Side-chain substitutions in a minibinder against catechol 2,3-dioxygenase

The binder covers a patch of an actinomycete catechol 2,3-dioxygenase formed by two helices and nearby loops, where glycines and alanines lie among charged side chains. It has 91 residues and meets this surface mainly through its strands. All structures and binding outcomes here are computed predictions, not measurements.

Target sequence: MNADRVNADRVNAEPMSGEPMSAEQRNGAGMRLHHVQVSCPPGGEDPARAFYGGVLGLPEVDKPPALAARGGAWFRSADGQVEVHVGVEADFAPARKAHPAFCVDDIDELAARAASAGFQVSWDELFPGYRRFHTADGNGNRVEILTPVR

Starting binder: MDIIVYITLFRARKSGENAGEWVWRLQIFPGRVKDGEITPLPIKTLYYDDDEVKKLSDEKIVKIAKEALKELGIEVKDSDKVIVIKINSNF

This is the structural model for those sequences.
């Protein structure tokens, strides 16, 4: 499984075996984040592709046929762990504070890539235990990028 | 003066006149590096179909990017940094 992650599907291959699971390995919430939704104005899909695809490295995926006529674009990482849905809003305005946050392995490379692509990079030191910067996607939606310090 | 060039290649829907077709999108992000800061230079985006992208080695991608940037007045020297990021697709 998963988790691990570690577990459930598969697997472990094998794992597993006859050993009892420890009580300390249970997930407290029993849930995981499936995706985040952000919005764009009509025609904002290409600016979203430049950011989520070109800078964050999330491939675009098909929308279900029933939803394709609505416009927008969906992005999903190859391992399925990160998914972003960009939906069209006719009177779009970016929120002042609401935003997704992406935890990344190499924050300095991502900051350099974002800056080279013309996206803002606003570092702060206000989150103990993390290095982070804020940026905006191609439609002005606030986005946070962070990594644990160690 | 130093330049860093990021090149990303990923599958996306085409926008504009042939919107909705799946394409490979090659984005070229040059930045000028000075005193530890990066200032963006003009970007370039190119589109390839599946058959064309199969012929694109990393070496060819770097050559394409250098030629495109040269046409924009941006010279990339051997001492500059060029990073190619090929993003896998689930198609």
């Amino acid at each position: 499984m998963n988790a691990d992650r570690v577990n459930a599907d598969r697997v472990n291959a094998e794992p597993m075996s006859g050993e009892p699971m420890s009580a300390e390995q249970r997930n407290g919430a029993g849930m995981r984040l499936h995706h985040v939704q952000v919005s764009c104005p009509p025609g904002g899909e290409d600016p979203a592709r430049a950011f989520y695809g070109g800078v964050l490295g999330l491939p675009e995926v098909d929308k279900p046929p029933a939803l394709a006529a609505r416009g927008g674009a969906w992005f999903r990482s190859a391992d399925g762990q990160v998914e972003v849905h960009v939906g069209v809003e006719a009177d779009f305005a970016p929120a002042r504070k609401a935003h997704p946050a992406f935890c990344v392995d190499d924050i300095d490379e991502l900051a350099a890539r974002a800056a080279s692509a013309g996206f803002q990079v606003s570092w702060d030191e206000l989150f103990p235990g993390y290095r982070r910067f804020h940026t905006a996607d191609g439609n002005g939606n606030r986005v946070e990028i962070l990594t644990p310090v160690r | 003066m130093d330049i860093i060039v990021y090149i990303t290649l990923f599958r996306a829907r085409k926008s504009g006149e042939n919107a909705g077709e799946w394409v490979w999108r090659l984005q070229i992000f040059p930045g000028r590096v000075k005193d530890g800061e990066i200032t963006p230079l003009p970007i370039k985006t190119l589109y390839y179909d599946d058959d064309e992208v199969k012929k694109l080695s990393d070496e060819k991608i770097v050559k394409i990017a250098k030629e495109a940037l040269k046409e924009l007045g941006i010279e990339v020297k051997d001492s500059d940094k060029v990073i190619v990021i090929k993003i896998n697709s689930n198609f």

Each variant changes the binder and is compared with the baseline, the best design up to that point.

What does Pro30Leu do in strand 2? Predicted binding is far weaker. The proline only grazes target Ser116, and the variant cannot be placed reliably on the target. Proline may matter for the strand's shape, but the contacts do not explain the loss.

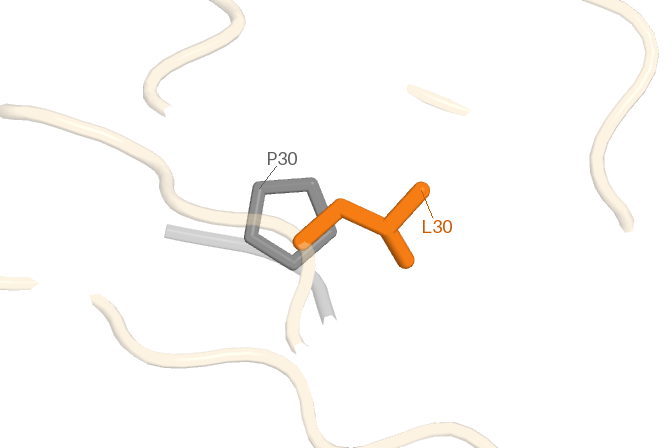
Pro30Leu is laid onto the earlier pose with no target residue near enough to draw; close-ups show old side chains gray, new ones orange and target residues blue. These views use one predicted model apiece and draw its polar contacts as dashes; the text follows the consensus of the predictions, so the two can differ.

How does Thr8Val fare in strand 1? It is predicted to bind far more tightly and becomes the baseline. Threonine hydrogen-bonds to the backbone of target Gly54, whereas the similarly sized valine simply rests against that residue, suggesting that this spot prefers a nonpolar partner. Elsewhere, binder Gln27 gains a hydrogen bond to the backbone of target Ala50, and binder Asn88 reaches target Ala78.

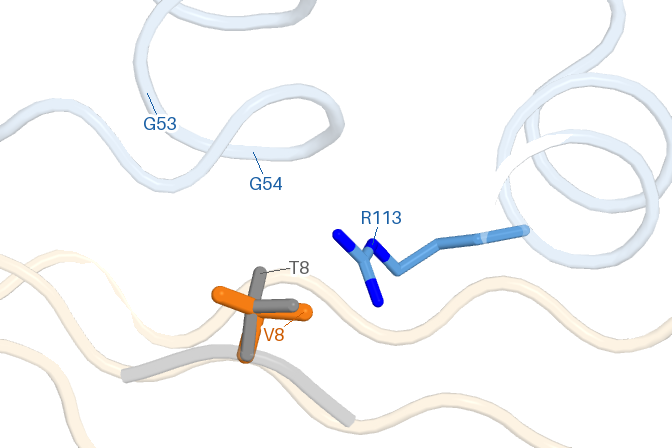
Thr8Val is shown with target Gly53, Gly54 and Arg113.

What about Val8Gln at the same position? It scores far below the baseline. Valine fits against target Gly54, but with glutamine no dependable binding arrangement emerges. A longer, polar side chain is probably hard to accommodate so close to the helix.

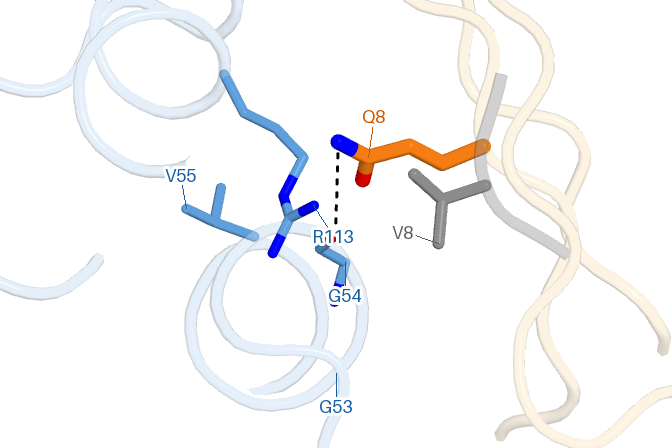
Val8Gln is shown with target Gly53, Gly54, Val55 and Arg113.

What happens when Tyr6Phe in strand 1 joins Ile85Asp in strand 5? Predicted binding is stronger, and both substitutions carry forward. Phenylalanine keeps tyrosine's contacts with target Glu109, Ala112, Arg113 and Ser116, while aspartate replaces packing against Arg113 with a salt bridge. Either the charge pairing or the removal of the hydroxyl could account for the gain.

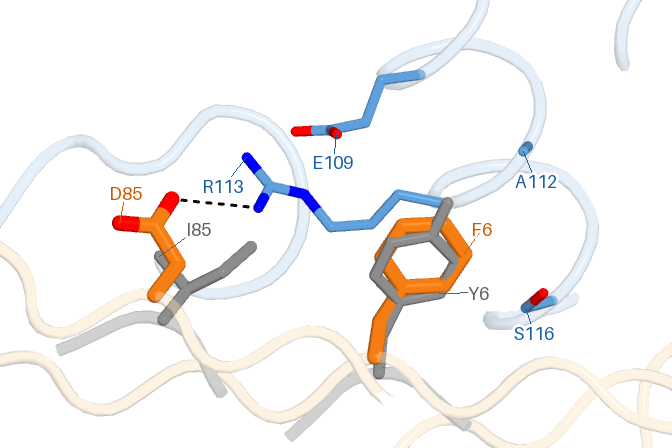
Tyr6Phe and Ile85Asp appear with target Glu109, Ala112, Arg113 and Ser116.

How does Ile4Gln in strand 1 compare? It is predicted to bind more weakly. Both side chains merely brush target Ser116, so the contacts offer no explanation. Isoleucine may support the binder's own sheet better.

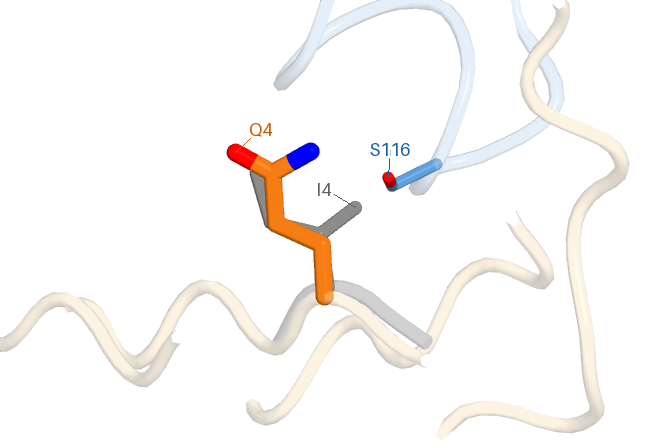
Ile4Gln is shown beside target Ser116.

What comes of Trp22Arg in strand 2 with Ile38Ser in strand 3? The pair scores below the baseline. Tryptophan lies across target Glu60, Val61 and Asp62; arginine stays on this loop, hydrogen-bonding to the Glu60 backbone and forming a salt bridge with Asp62. Serine trades isoleucine's packing against target Ala112, Ala115 and Ser116 for a hydrogen bond to Ser116. Binder Arg25 also loses its salt bridge to target Asp46. The new polar contacts apparently do not repay these losses.

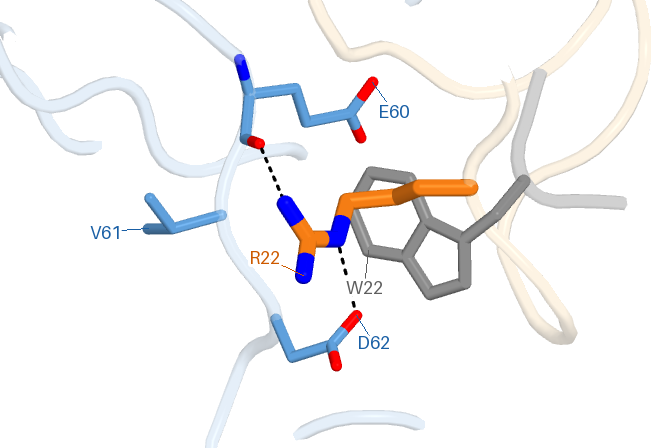
Trp22Arg is shown with target Glu60, Val61 and Asp62.

And Ser15His, in a loop, together with Ile38Leu? Predicted binding is far weaker. Histidine makes fuller contact with target Asp46 than serine does, and leucine meets the same target residues as isoleucine. Binder Phe6 loses touch with target Glu109, but these modest shifts do not explain so large a drop.

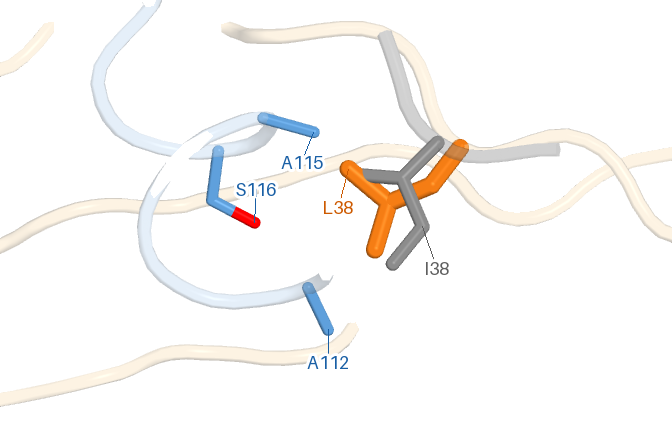
Ile38Leu is shown with target Ala112, Ala115 and Ser116.

What does Asn88Met do in the loop near the binder's end? It scores about level with the baseline and is not kept. Asparagine sits against target Ala78, while methionine only skims Ala78 and Pro59, so the added nonpolar surface seems to find little use.

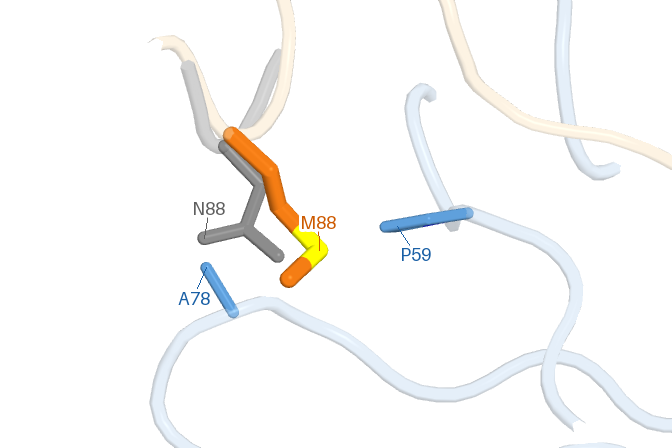
Asn88Met appears with target Pro59 and Ala78.

How does Ala12Met fare in strand 1? It is predicted to bind more weakly. Alanine hardly reaches target Arg49 and Glu60. Methionine leans on Arg49, but binder Arg13 loses its own contact there, and binder Arg11 loses its backbone hydrogen bond with Glu60. The extra bulk may disturb the strand's fit against the target loop.

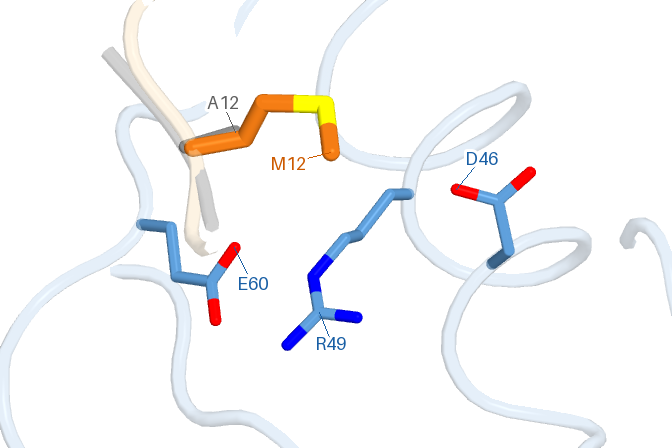
Ala12Met is shown with target Asp46, Arg49 and Glu60.

What follows from combining Phe6Asn and Ile38Val? The variant scores far below the baseline. Asparagine retains target Arg113 but gives up the ring's contacts with Glu109, Ala112 and Ser116, and valine also falls short of Ala112. Thinner coverage of this helix is the likely cause, though each substitution's share is unknown.

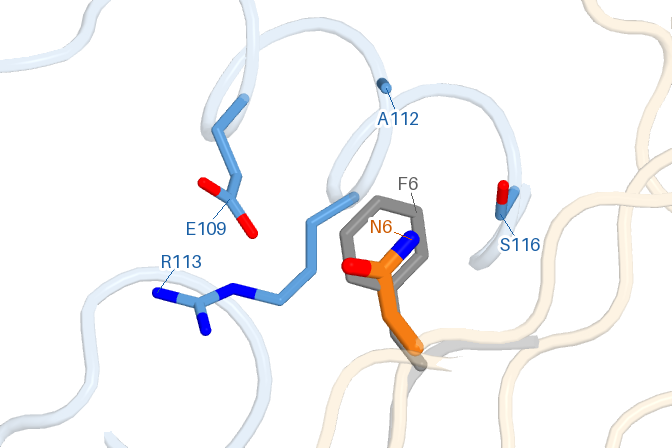
Phe6Asn is shown with target Glu109, Ala112, Arg113 and Ser116.

What is the effect of lengthening an acid, as in Asp85Glu? Predicted binding is essentially unchanged, and aspartate stays. Both acids form a salt bridge with target Arg113. Glutamate also approaches the like-charged target Glu109, so its extra reach appears to offer no advantage.

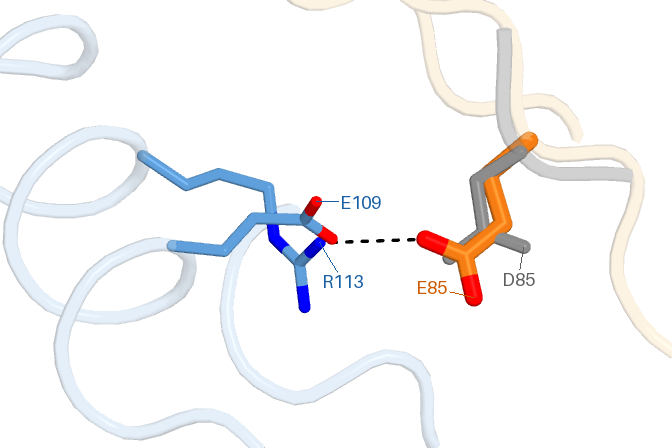
Asp85Glu appears with target Glu109 and Arg113.

How do Arg11Val in strand 1 and Trp22His fare together? Predicted binding is weaker. Valine preserves the backbone hydrogen bond with target Glu60 and adds contact with target Pro59. Histidine, however, makes no lasting contact where tryptophan spans target Glu60 to Asp62. That loss is a plausible contributor, although the paired substitutions leave the cause open.

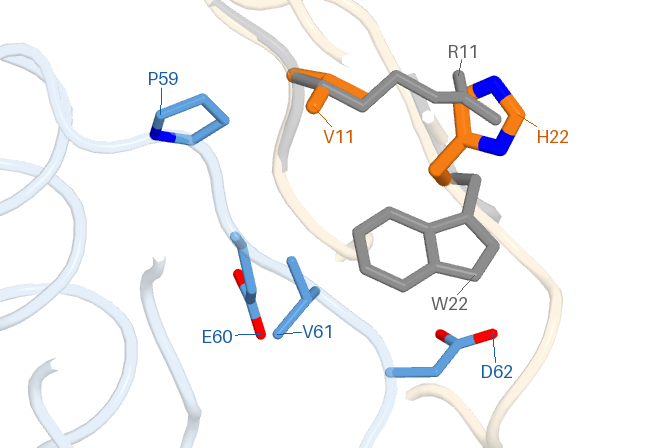
Arg11Val and Trp22His are shown with target Pro59, Glu60, Val61 and Asp62.

What about Trp22Phe with the loop substitution Ile43Gln? This variant is predicted to bind more tightly and becomes the baseline. Phenylalanine still covers target Glu60, Val61 and Asp62, without tryptophan's hydrogen bond to Asp62. Glutamine hydrogen-bonds to the backbone of target Ala117, whereas isoleucine has no consistent target partner. The smaller ring, the new bond or both may be responsible.

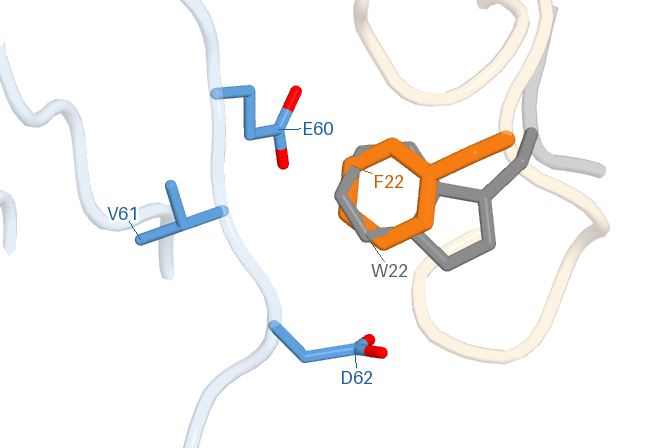
Trp22Phe is shown with target Glu60, Val61 and Asp62, the old binder laid onto the new pose.

What happens with Ala12Lys and, in strand 2, Gln27Met? Predicted binding is far weaker. In the baseline, alanine lies just within reach of target Arg49 and Glu60, and glutamine rests on target Ala50. The variant has no trustworthy modelled placement, so crowding or repulsion between lysine and Arg49 is only a guess.

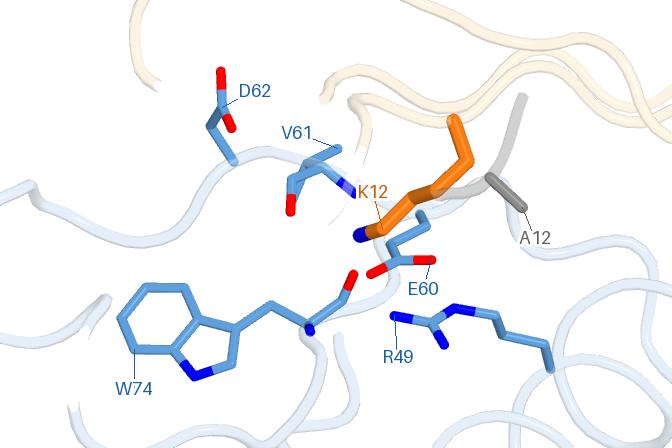
Ala12Lys is laid onto the earlier pose with target Arg49, Glu60, Val61, Asp62 and Trp74.

How does Arg11Gln with Leu41Tyr, in a loop, compare? It scores about the same as the baseline, and neither substitution is retained. Glutamine keeps the backbone hydrogen bond with target Glu60, which does not involve the side chain. Tyrosine, like leucine, scarcely meets target Ser116.

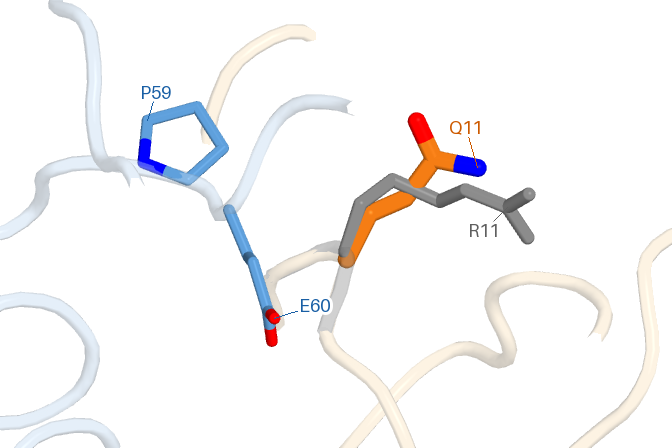
Arg11Gln is shown with target Pro59 and Glu60.

What does Val84Asn do in strand 5? It is predicted to bind more weakly. Neither residue holds a stable target contact, but binder Ile87 loses target Pro59, binder Val8 loses target Arg113, and binder Asp85 nears the like-charged target Glu109. Asparagine suits strands less well than valine and may shift the sheet.

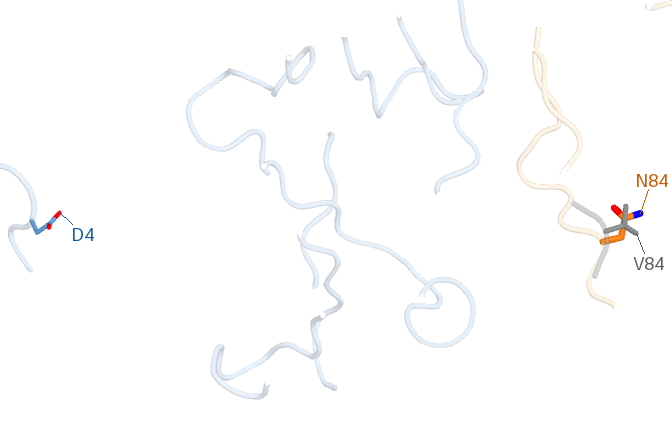
Val84Asn is shown with target Asp4.

The best design overall carries Tyr6Phe, Thr8Val, Trp22Phe, Ile43Gln and Ile85Asp. It has a confidently modelled interface and is predicted to bind far more tightly than the start.

Final binder: MDIIVFIVLFRARKSGENAGEFVWRLQIFPGRVKDGEITPLPQKTLYYDDDEVKKLSDEKIVKIAKEALKELGIEVKDSDKVIVDKINSNF

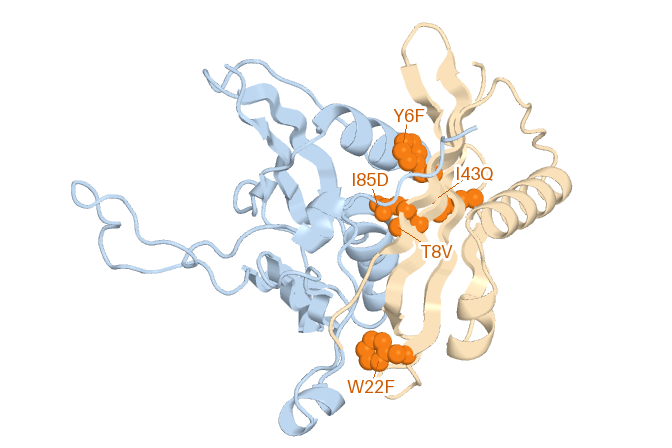
The whole final complex shows the target pale blue, the binder pale orange and side chains that differ from the start as orange spheres.

What does this target want from a binder? Most clearly, the predictions favor a compact nonpolar side chain at binder position 8, against target Gly54, which binder Phe10 and Phe29 also cover. With less certainty, because the evidence comes from paired substitutions, they favor phenylalanine at 6 and isoleucine at 38 over the helix around target Ala112, and a hydrophobic aromatic ring at 22 across target Glu60 to Asp62.

The favored polar contacts are an acid at binder position 85 facing target Arg113, glutamine at 43 reaching the backbone of target Ala117, and a backbone hydrogen bond from position 11 to target Glu60. Binder Arg13 and Arg25, never varied, pair with target Asp62 and Asp46 respectively. The predictions argue against polar residues at binder positions 4, 8 and 84, long side chains at 12, and leucine in place of Pro30.